Nanobody mutations against a Microbacterium DUF2470 protein

The target was a DUF2470 domain-containing protein from Microbacterium.

Target sequence: MTLHFEADVVHAVLAHLNDDHAEASRAIVHAFADATASDVSMVGLDGDGGDWEYTDAAGDVVHTRIPWPHEVTERDEVRDTFDALHARARERLGGRPHSR

Starting nanobody, numbered sequentially: EVQLLESGGGEVQPGGSLRLSCAASGFTFSKYVMSWYRQAPGKQREWVSTITPRGKIEYAESVKGRFTISRDNAKNTLYLQMSSLRAEDTAVYYCATFMFLLIGGTEKLVLYWGQGTLVTVKP

Co-folded model of the target and the binder:
């Protein structure tokens, strides 16, 4: 079951995440879609996942969809699930080991 | 703090036009998504239109083609140009914005409303 949010909620969330959490979106796309991506922005979301656009290494604009780690059933859960996906992205990218 | 003040409502004949304004203060207007909502007597408040900081615009199907949302960031003012008005457009119209506030260590989505302005489309 996919929860769809009203357009004004989607736009408010997208504006906030793009303006204030752009680095998280870059990490998510790098980890789960394309490690060479640039100009990453989030362009959609629903209860099952988020949608991003980015520029690939060839200079083409690419649309990609990445599922949330947990289904979102209420709009106030979106930020927590975005943070969870970001955390998984950082694990997948393998952050620098302290002993390096 | 956040203040939204709607104006421009009034009585109009069917097929007529009105322009609503919303004066905003207490926040950086240009950074925030702005929306119009309306509430007819005895009905739930319904979304009308949204304009984002980057200029993306959406309309409810019931007003598409008849209403135009716009913003003037230099004046901290949101507008709704209404045309081809119908009886079903009679409602109190509200200006709104969403903000993310840090509450108890978590960002929460908070909705701010204006006081509303009444639009009456005469029979």
């Amino acid at each position: 079951m996919t929860l769809h949010f009203e357009a004004d909620v989607v736009h408010a969330v997208l504006a906030h995440l793009n303006d204030d959490h752009a680095e998280a979106s870059r990490a998510i796309v790098h980890a789960f879609a394309d490690a060479t991506a640039s100009d990453v922005s989030m362009v959609g979301l629903d209860g099952d996942g988020g949608d991003w656009e980015y520029t690939d290494a060839a200079g083409d604009v690419v649309h990609t969809r990445i599922p949330w780690p947990h289904e979102v059933t209420e709009r106030d859960e979106v930020r927590d699930t975005f943070d969870a996906l970001h955390a998984r992205a950082r694990e997948r990218l393998g952050g620098r080991p302290h002993s390096r | 703090e956040v203040q939204l003040l709607e104006s421009g409502g009034g009585e109009v004949q069917p097929g007529g036009s009105l322009r609503l304004s919303c004066a905003a203060s207490g926040f950086t207007f240009s950074k925030y998504v702005m929306s119009w909502y309306r509430q007819a007597p005895g009905k739930q408040r319904e979304w009308v239109s949204t304009i984002t900081p980057r200029g993306k615009i959406e309309y409810a199907e019931s007003v598409k083609g008849r209403f135009t949302i716009s913003r003037d960031n230099a004046k901290n003012t949101l507008y709704l140009q209404m045309s081809s008005l119908r009886a079903e457009d009679t409602a109190v119209y509200y200006c709104a914005t969403f903000m993310f506030l840090l509450i108890g260590g978590t960002e929460k989505l908070v909705l701010y409303w204006g006081q509303g302005t009444l639009v009456t489309v005469k029979p």

All structures and binding outcomes here were predicted by computation, and none was measured.

The first design changed the binder's threonine 106, which grazed target Asp80, to arginine. The predicted result was a large setback. No reliable bound arrangement emerged, so there were no contacts to explain it, and the starting nanobody remained the parent.

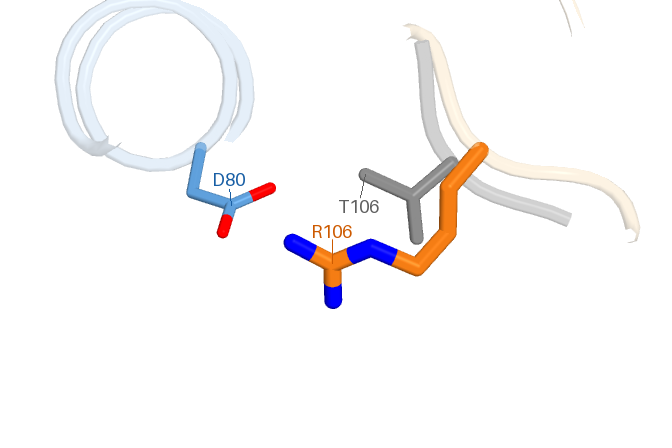
Threonine 106 to arginine, overlaid on the parent's pose near target Asp80, with the old side chain gray, the new one orange and target residues blue. Each close-up shows one of several predicted models, with close polar atoms joined by dashes; some don't hold up in repeat predictions, and the text doesn't count them.

The next design combined valine 33 to isoleucine with phenylalanine 100 to asparagine. Val33 in CDR1 had rested on target His11 and Ala12, and Phe100 in CDR3 on target Val13 and His16. The pair was expected to weaken binding greatly, and the complex could not be modelled with confidence. Asparagine may have removed hydrophobic cover from the target helix, but neither mutation was tried alone.

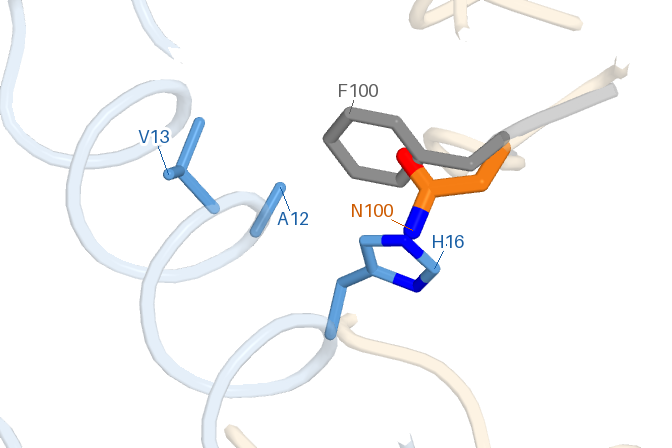
Phenylalanine 100 to asparagine, overlaid on the parent's pose, with target Ala12, Val13 and His16.

Lysine 56 to leucine altered a CDR2 residue lying against target His11. Given this mutation, the binder was predicted to bind about as well as before. Leucine kept that contact, suggesting the positive charge mattered little. The parent was retained.

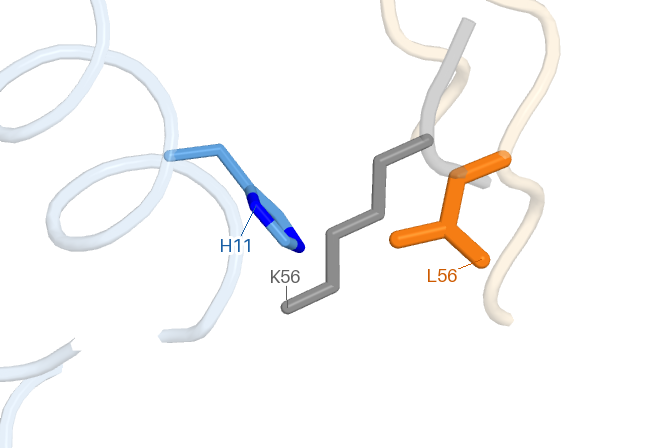
Lysine 56 to leucine beside target His11.

Arginine 54 to lysine changed a CDR2 residue that only brushed target Asn18 and Asp19. Judged against the parent, it made no real difference to predicted binding and was not kept. Lysine had no lasting contact with the target, so those glancing contacts were probably dispensable.

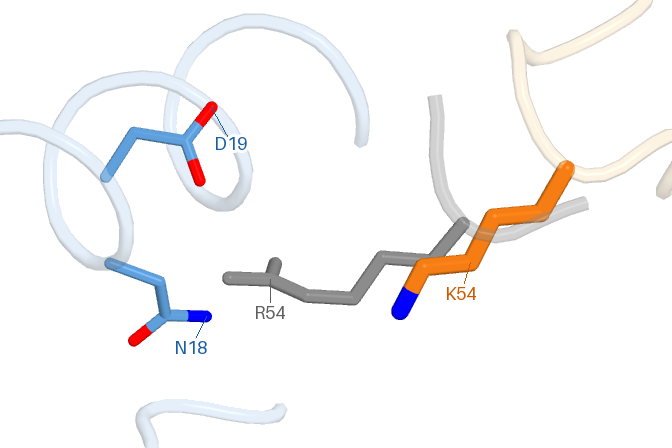
Arginine 54 to lysine with target Asn18 and Asp19.

Leucine 111 to glutamine replaced a CDR3 residue that had no consistent contact with the target. The computed verdict was an improvement, and this design became the parent. Gln111 just reached target Asp8 and Arg75. Elsewhere, binder Glu107 settled against target His16, while binder Phe98 lost contact with target Ala12. A polar amide plausibly suited the charged neighbourhood better than leucine did.

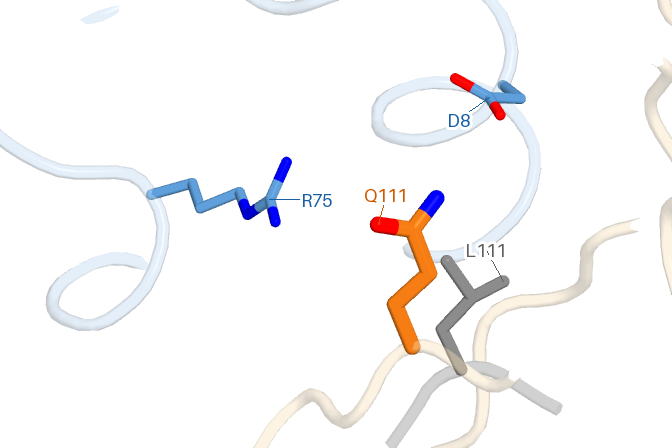
Leucine 111 to glutamine with target Asp8 and Arg75.

Phenylalanine 98 to lysine removed a CDR3 ring that sat against target Asp8, Val9 and Arg75. It was expected to leave binding about as it was, and was not carried forward. Lysine still lay against Asp8 and Val9 and added a salt bridge to Asp8, but its charge came close to Arg75. Attraction and repulsion may have cancelled.

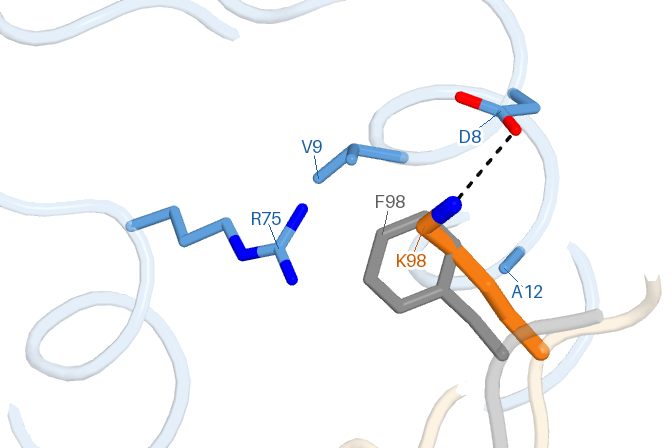
Phenylalanine 98 to lysine with target Asp8, Val9, Ala12 and Arg75.

Phenylalanine 100 to valine changed the side chain that spanned target Val13, His16 and Arg79 in this parent. With valine, the binder was predicted to bind far worse. Of those partners only His16 remained, and binder Glu107 also lost its packing against Arg79. Being hydrophobic was apparently not enough here without the ring's reach.

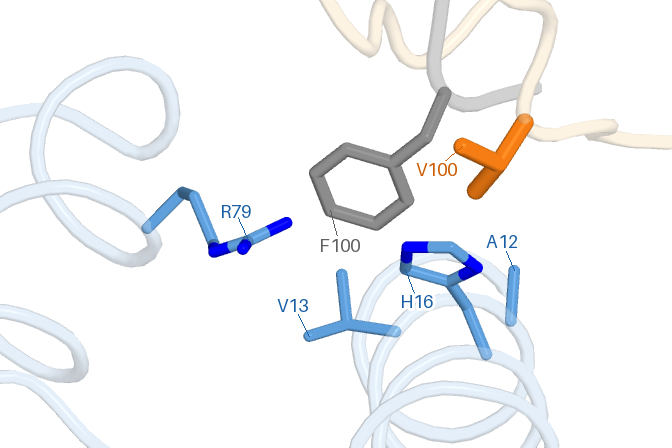
Phenylalanine 100 to valine with target Ala12, Val13, His16 and Arg79.

Another design paired phenylalanine 98 to lysine with leucine 109 to tyrosine. Phe98 had contacted target Asp8, Val9 and Arg75, while Leu109, also in CDR3, skimmed target Val9, Val13, Arg75 and Asp76. Relative to the parent, the pair sharply diminished predicted binding and gave no dependable pose. Since Lys98 alone had been neutral, suspicion fell on the bulkier Tyr109, by itself or in combination with the lysine.

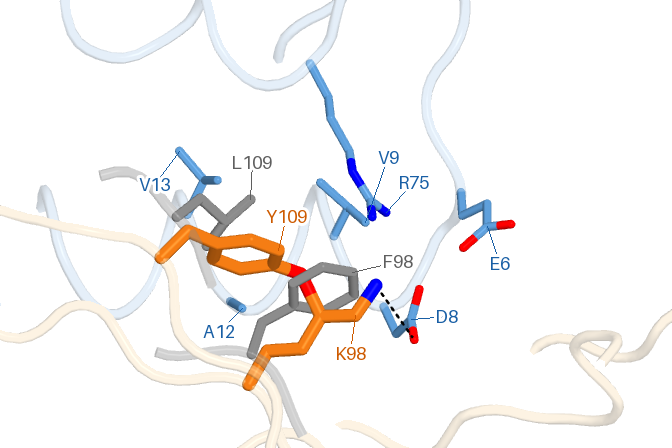
Phenylalanine 98 to lysine and leucine 109 to tyrosine with target Asp8, Val9, Val13 and Arg75.

Threonine 52 to histidine came together with glutamate 107 to tyrosine. Thr52 in CDR2 had leaned on target His11. Glu107 in CDR3 had hydrogen-bonded to target His16 and His21 and formed a salt bridge with target Arg79. The prediction was a major setback, with no convincing placement of the binder. Losing the carboxylate was a plausible cause, though the larger residue at 52 could have contributed.

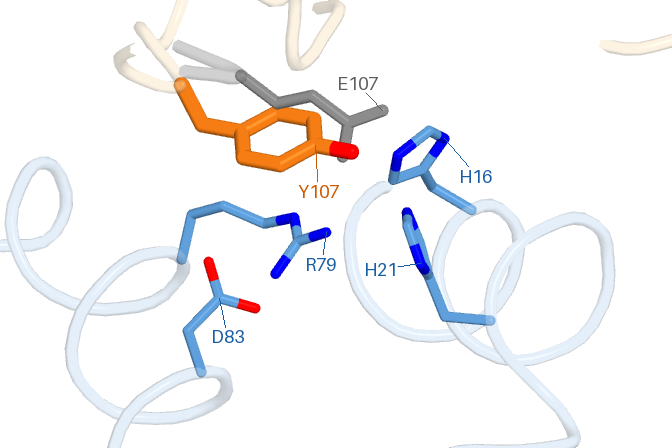
Glutamate 107 to tyrosine, overlaid on the parent's pose, with target His16, His21, Arg79 and Asp83.

Threonine 50 to serine was combined with phenylalanine 100 to aspartate. Thr50 in CDR2 had touched target Asp8, and Phe100 had covered target Val13, His16 and Arg79. Together they were expected to weaken binding severely, and the binding mode became uncertain. This fitted the other losses on replacing Phe100, although the serine's share was unknown.

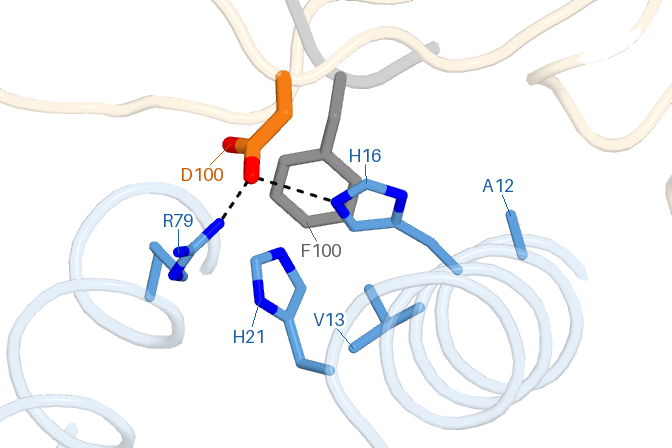
Phenylalanine 100 to aspartate with target Val13, His16, His21 and Arg79.

Lysine 56 to histidine again changed a neighbour of target His11. With histidine there, the binder was expected to bind much like the parent, which stayed in place. The His11 contact persisted, as it had with leucine, suggesting a tolerant position.

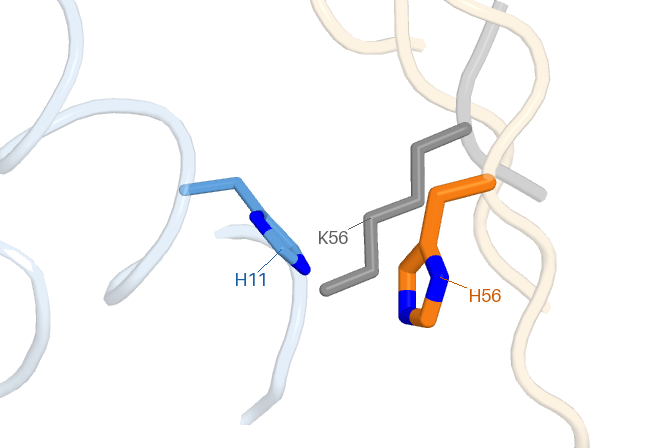
Lysine 56 to histidine beside target His11.

Threonine 52 to serine and lysine 56 to arginine altered two residues that both rested on target His11. Compared with the parent, the pair reduced predicted binding. Arg56 held on to His11, whereas Ser52 no longer engaged the target consistently. The missing threonine methyl group was a reasonable explanation, but it was not isolated.

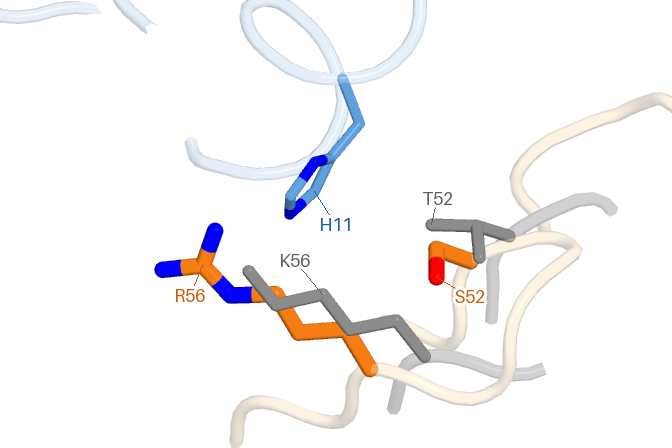
Threonine 52 to serine and lysine 56 to arginine around target His11.

Glutamate 107 to glutamine put an amide in place of the carboxylate that engaged target His16, His21 and Arg79. The computed outcome was a large setback, and no trustworthy complex resulted. Glutamine is nearly the same size and can still hydrogen-bond, so the negative charge facing Arg79 was probably what mattered.

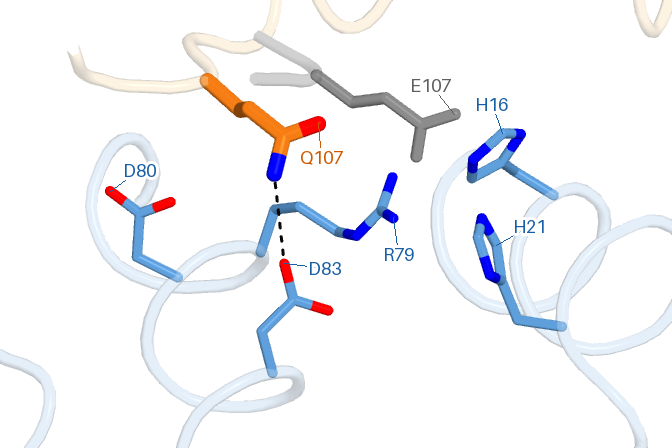
Glutamate 107 to glutamine with target His16, His21, Arg79, Asp80 and Asp83.

Arginine 54 to glutamate was paired with threonine 106 to arginine. Neither old residue touched the target steadily in this parent. The pair was expected to improve binding, and both mutations joined Gln111 in the new parent. Glu54 made no regular contact and Arg106 only grazed target Asp80, so the contacts explained little. Arg106 alone had fared very badly in the starting nanobody. Glu54 might have offset its added charge, but the parent had also changed, so neither mutation could take the credit.

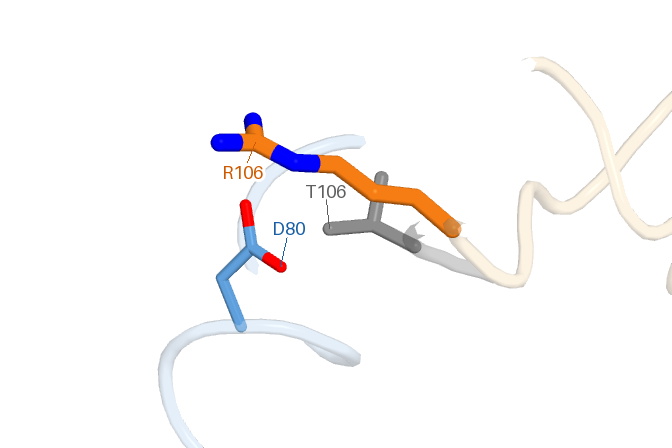
Threonine 106 to arginine near target Asp80.

Serine 35 to asparagine came with glutamate 58 to leucine. Ser35 in CDR1 had hydrogen-bonded to target Asp8, and Glu58 in CDR2 had lain against target Ala7. Given both, the binder was predicted to bind far worse and could not be placed reliably. Asparagine may have crowded Asp8, or leucine may have suited position 58 poorly.

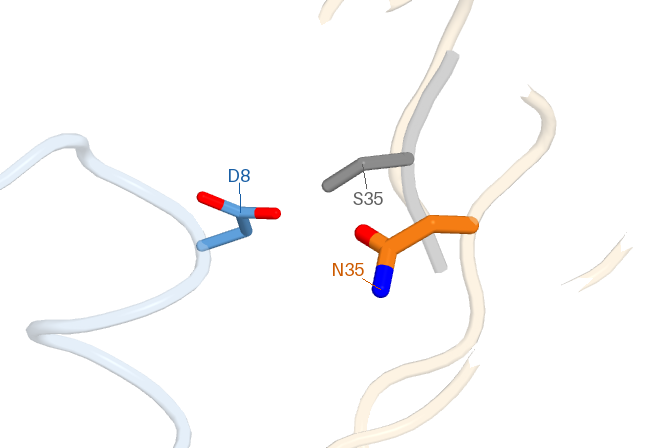
Serine 35 to asparagine beside target Asp8.

Phenylalanine 98 to leucine exchanged the ring against target Asp8, Val9 and Arg75 for a branched aliphatic side chain. Judged against the parent, it improved predicted binding and was carried forward. Leu98 nestled against target Asp8, Val9 and Ala12, and binder Gln111 gained a hydrogen bond to Arg75. Leucine probably fitted the helix while freeing Arg75 for that bond, without the like charge that lysine had brought.

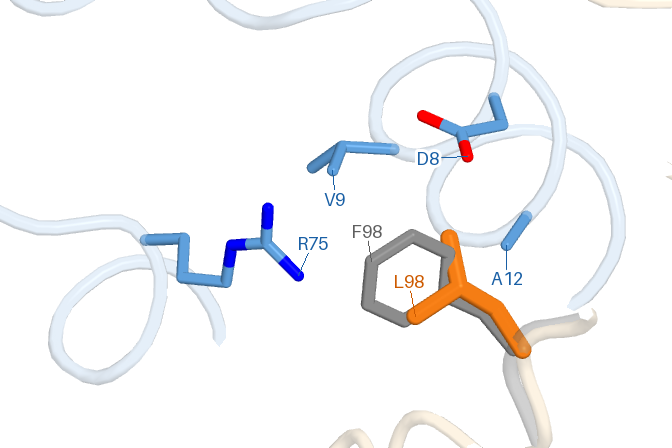
Phenylalanine 98 to leucine with target Asp8, Val9, Ala12 and Arg75.

Threonine 52 to phenylalanine enlarged a side chain resting on target His11. In the prediction, this was a setback. The ring touched target Ala7 as well as His11, so lost contact did not explain the result. Its bulk may have been awkward so close to the helix.

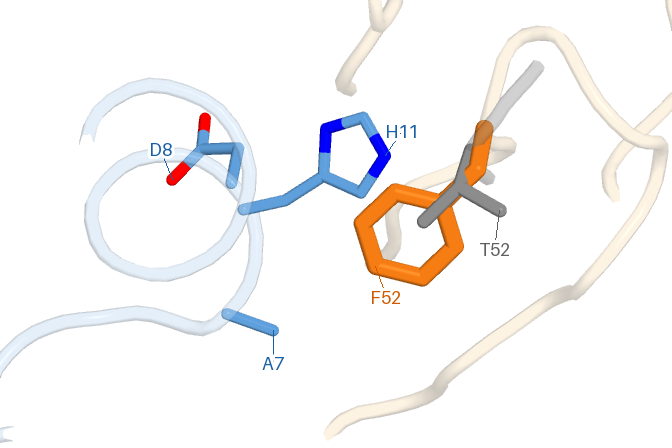
Threonine 52 to phenylalanine with target Ala7, Asp8 and His11.

Glutamate 107 to aspartate shortened the acid that met target His16, His21 and Arg79. It was expected to weaken binding. Aspartate kept the hydrogen bonds to the histidines and the salt bridge to Arg79, but no longer packed against His16. The loss was milder than with glutamine, suggesting that charge came first here and length second.

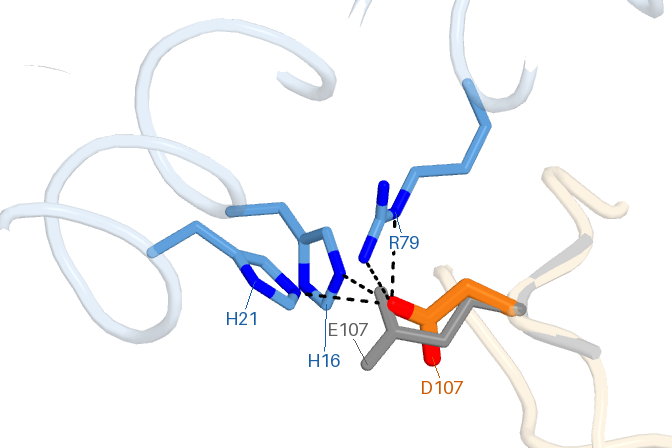
Glutamate 107 to aspartate with target His16, His21 and Arg79.

The best design overall carried arginine 54 to glutamate, phenylalanine 98 to leucine, threonine 106 to arginine and leucine 111 to glutamine. It was predicted to bind far better than the start, with a confidently modelled interface.

Its sequence: EVQLLESGGGEVQPGGSLRLSCAASGFTFSKYVMSWYRQAPGKQREWVSTITPEGKIEYAESVKGRFTISRDNAKNTLYLQMSSLRAEDTAVYYCATLMFLLIGGREKLVQYWGQGTLVTVKP

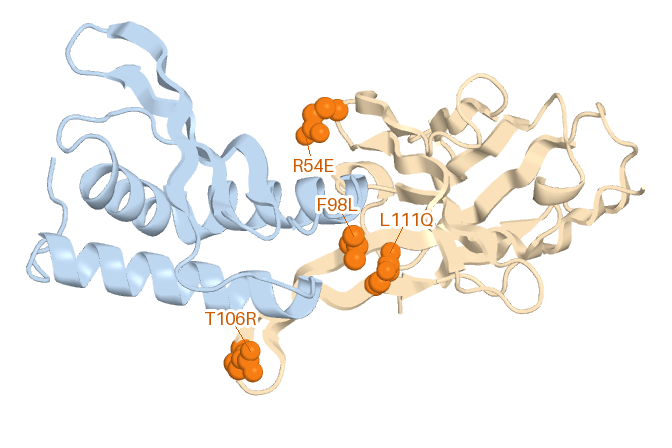
The whole final complex, with the target pale blue, the binder pale orange and side chains that differ from the start as orange spheres.

Overall, the predictions favored a binder that covered the target's helical surface from Ala7 to His16 and also reached His21, Arg75 and Arg79. The clearest preferences were in CDR3: a large ring at 100 across target Val13, His16 and Arg79, and glutamate at 107 for target His16, His21 and Arg79. Leucine was preferred at 98, along with glutamine at 111 facing target Arg75. Binder Arg106 formed a salt bridge with target Asp80 in the final model, but was favored only alongside Glu54 and Gln111.

Around target Asp8, the best model kept hydrogen bonds from binder Ser35 and framework Tyr37 and packing from Val33 and Thr50, though none of these was varied alone. Beside target His11, threonine was favored at binder position 52, while 56 accepted lysine, leucine or histidine. The predictions argued against shrinking Phe100, neutralizing or shortening Glu107, putting phenylalanine at 52 and, less certainly, enlarging Leu109.